Student: A proline wedged between glutamates marks the site on this target, a GCN5-related N-acetyltransferase from Bacillota. The binder is a nanobody.

The target sequence is: MNFKTYTHLPPEARALREEVFCKEQGFQEEFDAQDLHCRHGLLWNDQGDAVGVCRFFPGSEPGVWILGRIAVSRSVRGQGAGSLLVKGTEAAVKELGGTEIRLHAQVRAQHFYKTLGYEAYGPVEPEEGVPHQWMKKQVG

The starting nanobody is: QLQLVESGGGLVQAGGSMRLSCAASRNSRFFAMGWHRQAPGKQRELVAKIGRVGPYYADSVKGRFTISRDNTKNTVYLQMNSLKVEDTAVYYCAAKEDIDLPPYWGQGTQVTVSS

A model of the two together, with the target as the first chain:
């Protein structure tokens, strides 16, 4: 699997976000202005299919980047694709001069991010009925 | 620049009622809006939130407080009934444009419940 970044929203990133977030959740994701100001990550398999997606953008504090919209295709779940996607994003943020990544994680996913060196901060609170907590990692 | 403007706070006797309002300064489709509170010497805590799924309430206010939302006015309301002295706090409006983003916060409005 190969990770690449883009300064525009690729059609494959849009398609995969629609498949995972809209189809599984029963909601259509509307286009928002943040997608125009993001960098986008795609994880490609050896057949040239997009199998992982994320977006990342500068936060309000110097050196801080926000990571979101993290999804992997059902076809690659349980194969370390999520780790490759996050690690690839960390390398890209570091090359761009970033020093810290923050993300708003579901509590049930915290163990995954903790194995990658993220630590939780702030309160746990629900987002759409699902407990979430912010997590961060120094990169760089 | 998004601003959140709270109104409706003040002094009320225990057992009384009060309604808080929070208006956003622009028409924006918010992912979620809600209310937090901070009592003296305490951490800020979530009181109520409303988004795509039904409203959420902290256990300490469930059955007494009602959150509602008027999307045509970009306004969220908190109806507070059967107020207790322990409800005394600064109440903050919060609004999120997206789940991945931190919320915008209002300046807060004082609610004081006297015995």
């Amino acid at each position: 699997m190969n990770f690449k970044t883009y300064t525009h929203l690729p059609p494959e990133a849009r398609a995969l976000r629609e498949e995972v977030f809209c189809k599984e959740q029963g909601f259509q994701e509307e286009f928002d202005a943040q997608d125009l100001h993001c960098r986008h990550g795609l994880l490609w398999n050896d057949q040239g299919d997009a199998v992982g997606v994320c977006r990342f953008f500068p936060g309000s504090e110097p050196g801080v980047w926000i990571l979101g919209r993290i999804a992997v295709s059902r076809s690659v779940r349980g194969q370390g694709a999520g780790s490759l996607l996050v690690k690839g994003t960390e390398a890209a943020v570091k090359e761009l001069g970033g020093t810290e990544i923050r993300l708003h994680a579901q509590v049930r996913a915290q163990h995954f991010y903790k194995t990658l060196g993220y630590e939780a901060y702030g309160p746990v609170e629900p987002e759409e009925g699902v407990p979430h907590q912010w997590m961060k990692k120094q990169v760089g | 620049q998004l601003q959140l403007v709270e109104s409706g706070g003040g002094l009320v006797q225990a057992g009384g009622s009060m309604r808080l309002s929070c208006a956003a300064s622009r028409n924006s489709r918010f992912f979620a809006m809600g209310w937090h509170r901070q009592a003296p010497g305490k951490q800020r805590e979530l009181v109520a939130k409303i988004g795509r799924v039904g409203p959420y309430y902290a256990d300490s206010v469930k059955g007494r407080f009602t959150i509602s939302r008027d999307n045509t006015k970009n306004t969220v309301y908190l109806q507070m009934n059967s107020l207790k002295v322990e409800d005394t706090a600064v109440y903050y409006c919060a609004a999120k444009e997206d789940i991945d983003l931190p919320p915008y916060w209002g300046q807060g409005t004082q609610v004081t419940v006297s015995s």

How do the two meet?

Tutor: Every structure and binding outcome here is a computed prediction, not a measurement. Numbering runs sequentially along each chain and follows no antibody scheme. Your proline is target P126, in an acidic stretch with E125, E127 and E128 that faces the binder's CDR2. CDR3 also touches E127 and reaches a basic pair, target R55 and R69, as well as the rings of target F57, H132 and W134.

Student: The first trial is K49→E, in CDR2. How does it fare?

Tutor: It ranks worse than the start, which remains the best design so far. Binder K49 forms salt bridges with target E125 and E127 and a hydrogen bond to the backbone of P126. With glutamate, no reliable binding arrangement emerges, probably because the two target acids repel it.

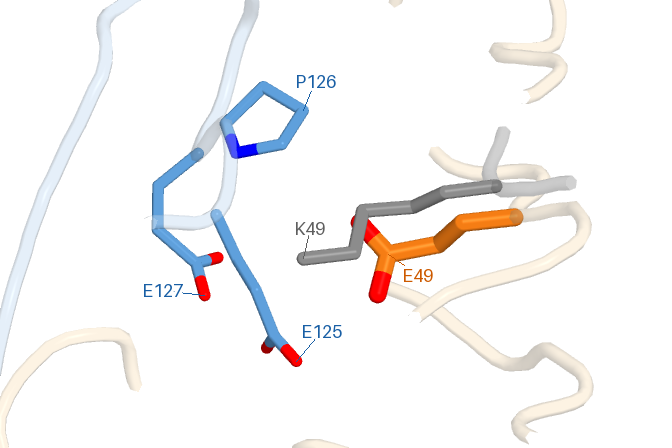
Binder K49→E beside target E125, P126 and E127, with the old side chain gray, the new one orange and target residues blue. Throughout, dashed lines are the polar contacts of just the one model drawn; a bond that most other predictions lack is treated as absent in the text.

Student: What about G51→D, in the same loop?

Tutor: This substitution is predicted to strengthen binding and is carried forward. Glycine only grazes target E128, whereas aspartate rests against it and hydrogen-bonds to its backbone. That gain apparently outweighs two costs: the new negative charge lies near target E127, and binder R52 loses its backbone hydrogen bond to E128.

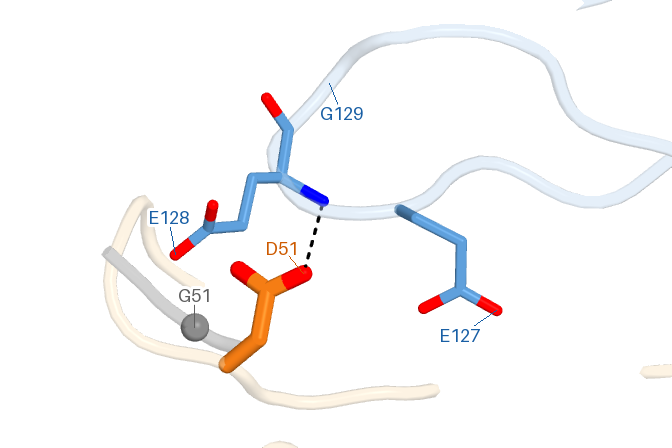
Binder G51→D beside target E127, E128 and G129.

Student: With D51 in place, what does the neighbouring R52→A do?

Tutor: It ranks worse, so arginine stays. In this design, binder R52 lies against target F27, Q28 and E128 and forms a salt bridge with E128. Alanine touches target E29 instead, as binder F31 now does too, but these contacts seem a poor exchange for a long, positive side chain.

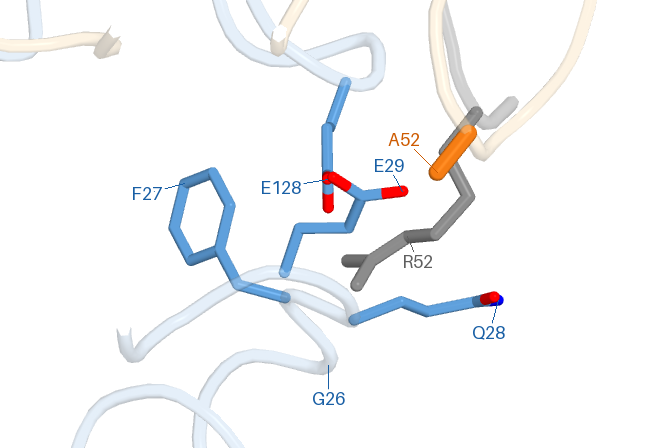
Binder R52→A with target F27, Q28, E29 and E128.

Student: And R52→Y?

Tutor: Predicted binding is much weaker than for the best design so far. The variant has no dependable placement, so I cannot say what tyrosine touches in place of arginine's partners. Since a small and a large neutral residue both fall short, bulk alone is unlikely to be what arginine supplies.

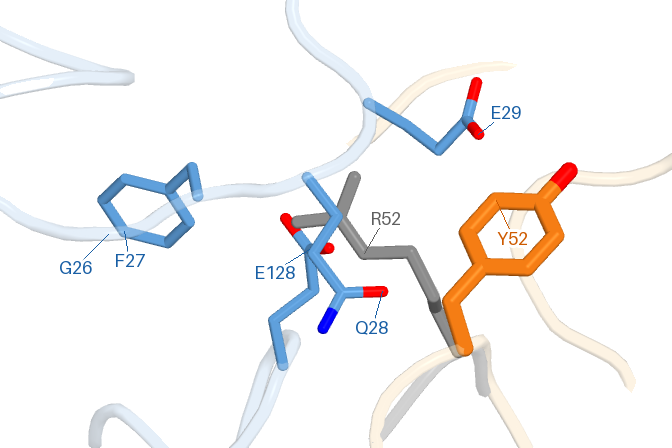
Binder R52→Y with target F27, Q28, E29 and E128.

Student: How does D51→S compare?

Tutor: It ranks far worse, and aspartate is kept. Serine hardly reaches target E128, and the hydrogen bond to that backbone disappears. In the binder's framework, L46 also shifts from target E125 to P126. Serine can form hydrogen bonds, but it may be too short to make this one.

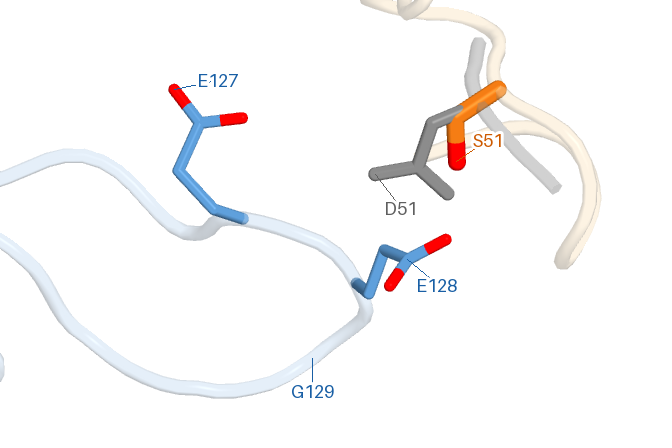
Binder D51→S near target E127, E128 and G129.

Student: What happens with K49→R?

Tutor: The swap is predicted to weaken binding, so lysine remains. Arginine makes the same salt bridges to target E125 and E127 and the same hydrogen bond to the P126 backbone. Binder D51 even loses its close approach to the like charge of target E127. The contacts do not explain this result.

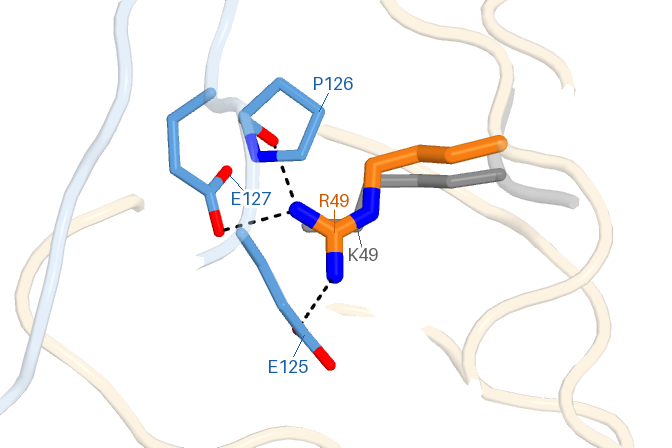
Binder K49→R near target E125, P126 and E127.

Student: In CDR3, what comes of K96→M?

Tutor: It ranks far better, and the best design so far now carries G51→D + K96→M. Lysine lies against target E127, forms a salt bridge with it and hydrogen-bonds to target H104. Methionine keeps only the packing against E127.

A plausible reading is that lysine pays more to shed its surrounding water than those polar contacts return. Methionine offers similar length with no charge to bury. A salt bridge in a model is therefore not always a net gain.

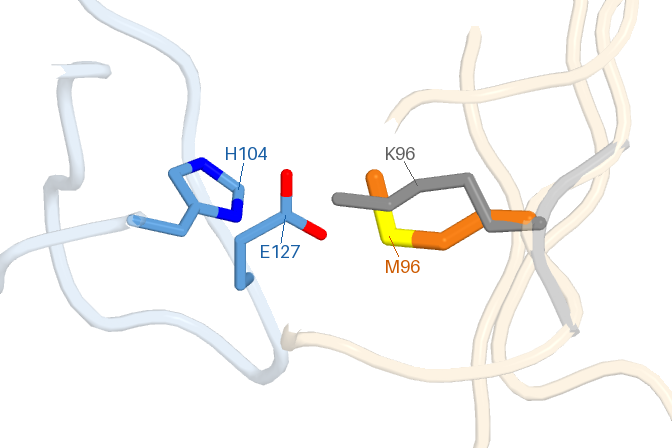
Binder K96→M with target H104 and E127.

Student: Building on that pair, how does F31→Y in CDR1 do?

Tutor: Binding is predicted to weaken, and phenylalanine stays. Both rings sit against target E127 and E128, and tyrosine adds a hydrogen bond to E127. The contacts alone give no reason for the drop, though the hydroxyl may lose more by leaving water than it regains.

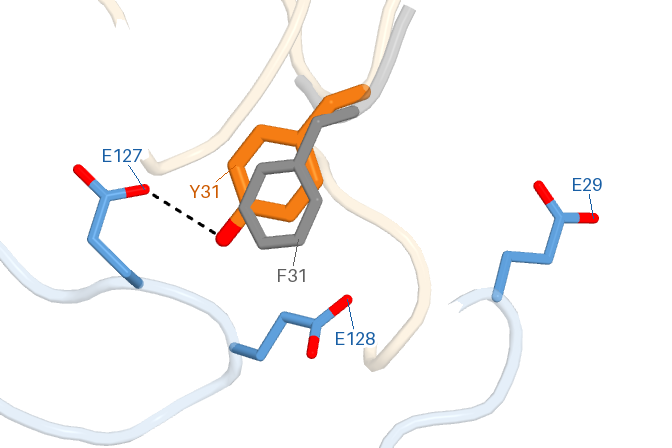
Binder F31→Y with target E29, E127 and E128.

Student: What is the outcome of D100→Q, in CDR3?

Tutor: It ranks far worse and is set aside. Binder D100 forms salt bridges with target R55 and R69 while resting on G68. Glutamine touches G68 and R69 and hydrogen-bonds to both arginines, but it is neutral. This basic patch appears to favor a full negative charge.

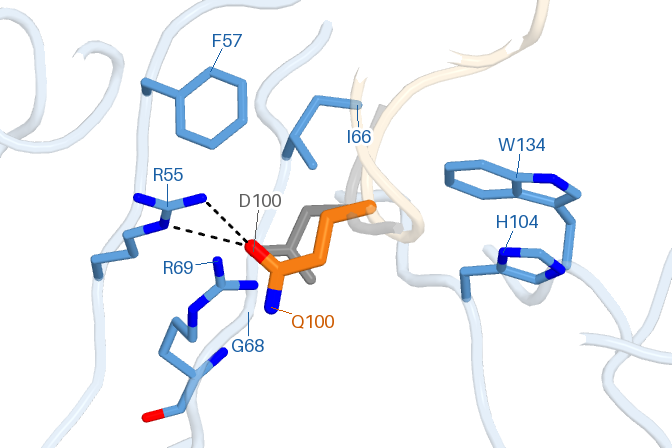
Binder D100→Q among target residues including R55, G68 and R69.

Student: Back in CDR2, what about K49→I?

Tutor: A large loss of binding is predicted, with no trustworthy model of the complex. Isoleucine's side chain cannot reproduce lysine's salt bridges to target E125 and E127 or its hydrogen bond to the P126 backbone. Compare binder position 96: two lysines can contact the same glutamate yet respond in opposite ways to hydrophobic replacements.

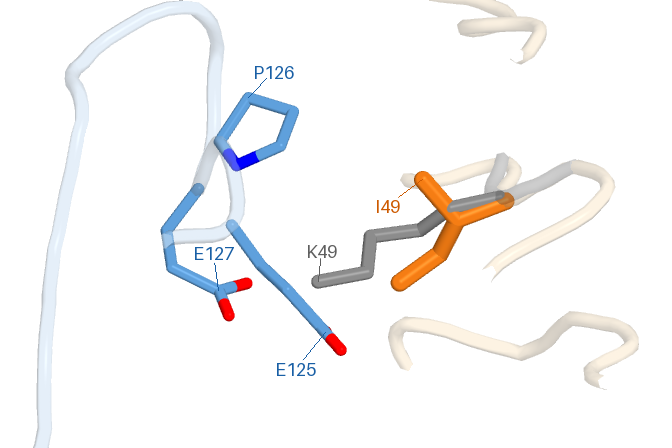
Binder K49→I, laid onto the earlier design's pose, beside target E125, P126 and E127.

Student: How does L101→H in CDR3 turn out?

Tutor: It ranks worse than the best design so far. Leucine and histidine both lean on target F57, so no lost contact accounts for it. Perhaps the more polar histidine is a poorer partner for that nonpolar ring.

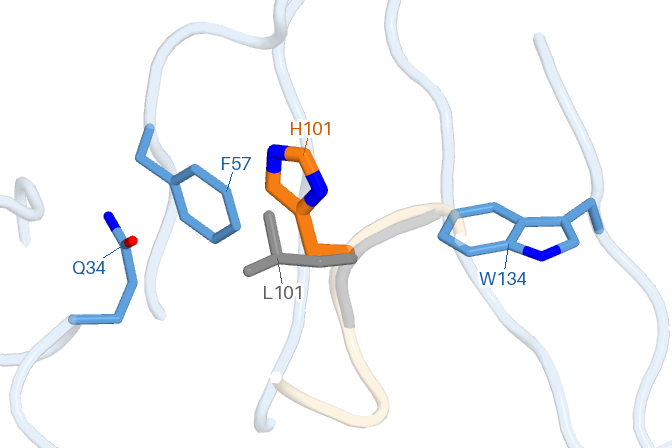
Binder L101→H with target Q34, F57 and W134.

Student: What does D51→S do now that the binder has M96?

Tutor: Again it ranks worse, though by less than before. Serine once more gives up the hydrogen bond to the backbone of target E128 and only brushes that residue. The preference for aspartate holds in both backgrounds.

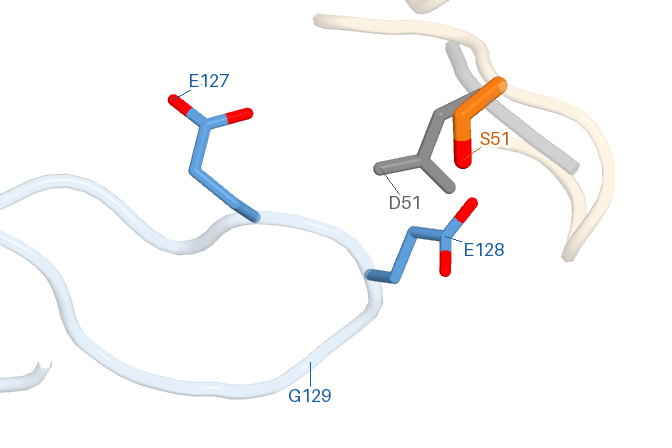
Binder D51→S beside target E127, E128 and G129.

Student: And R52→D?

Tutor: That is predicted to weaken binding sharply, and the variant finds no convincing position on the target. In the best design so far, binder R52 only skims target Q28 and E128, so lost direct contacts explain little. Charge may matter at a distance: every replacement tried here removes a positive charge near an acidic surface, and this one adds a negative charge too.

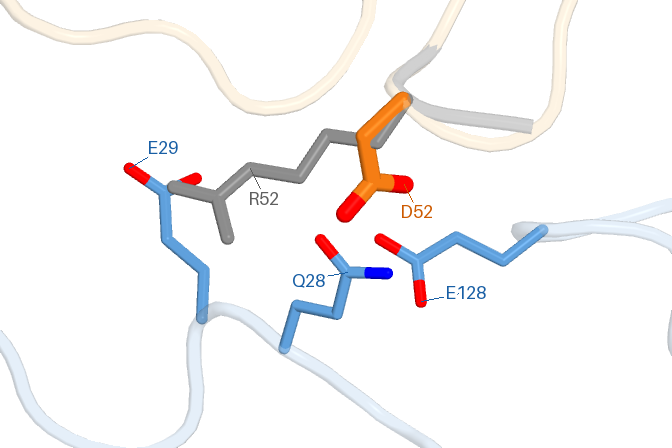
Binder R52→D, overlaid on the earlier design's pose, with target Q28, E29 and E128.

Student: What does Y56→L, also in CDR2, bring?

Tutor: It ranks far worse, so tyrosine is retained. Binder Y56 lies against target P126, while the leucine variant cannot be placed with confidence. Aromatic faces often pair well with proline rings, and a branched aliphatic chain probably cannot reproduce that fit.

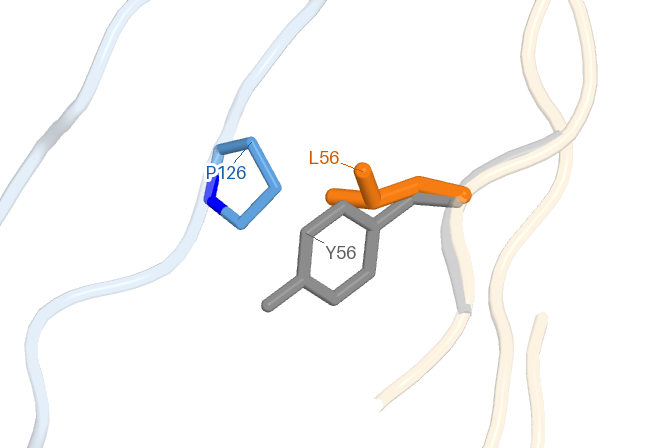
Binder Y56→L, superimposed on the earlier design's pose, beside target P126.

Student: How about D51→N?

Tutor: Asparagine is predicted to weaken binding. It still nestles against target E128 and removes the like-charge pairing with E127, but it lacks aspartate's hydrogen bond to the E128 backbone. Glycine and serine lack it too, which suggests that this bond underlies aspartate's advantage.

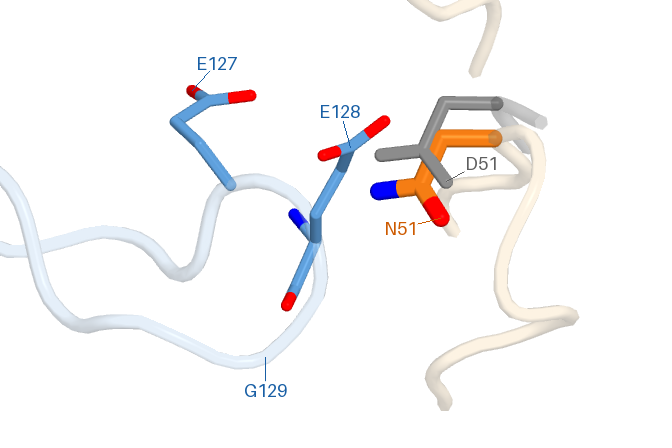
Binder D51→N beside target E127, E128 and G129.

Student: Which design is best overall?

Tutor: The one with G51→D + K96→M. It ranks far better than the start, and its interface is predicted with confidence.

Its sequence is: QLQLVESGGGLVQAGGSMRLSCAASRNSRFFAMGWHRQAPGKQRELVAKIDRVGPYYADSVKGRFTISRDNTKNTVYLQMNSLKVEDTAVYYCAAMEDIDLPPYWGQGTQVTVSS

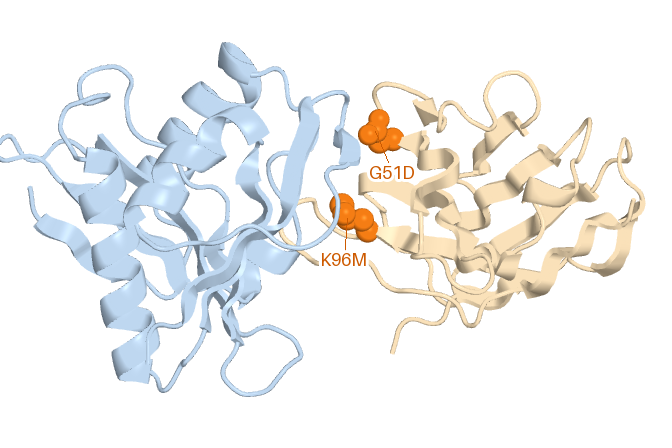
The whole final complex, with the target pale blue, the binder pale orange and the side chains that differ from the start as orange spheres.

Student: So what does this target want from a binder?

Tutor: Along the target's acidic stretch, the predictions favor lysine at binder position 49 to bridge E125 and E127, aspartate at 51 to hydrogen-bond to the E128 backbone, arginine nearby at 52, and tyrosine at 56 against P126. Against target E127, they prefer methionine to lysine at binder 96 and phenylalanine to tyrosine at 31. Further along CDR3, they favor aspartate at 100 for target R55 and R69, and nonpolar leucine at 101 for target F57.

Binder D98 also pairs with those arginines, I99 meets target H104, E127 and H132, and binder P102 rests on target W134, though no trial tests these positions.

The predictions argue against replacing binder K49, even with arginine, removing or reversing the charge at 52, neutralizing 51 or 100, and giving up the ring at 56. They favor charges in particular places, with nonpolar side chains at 31, 96 and 101.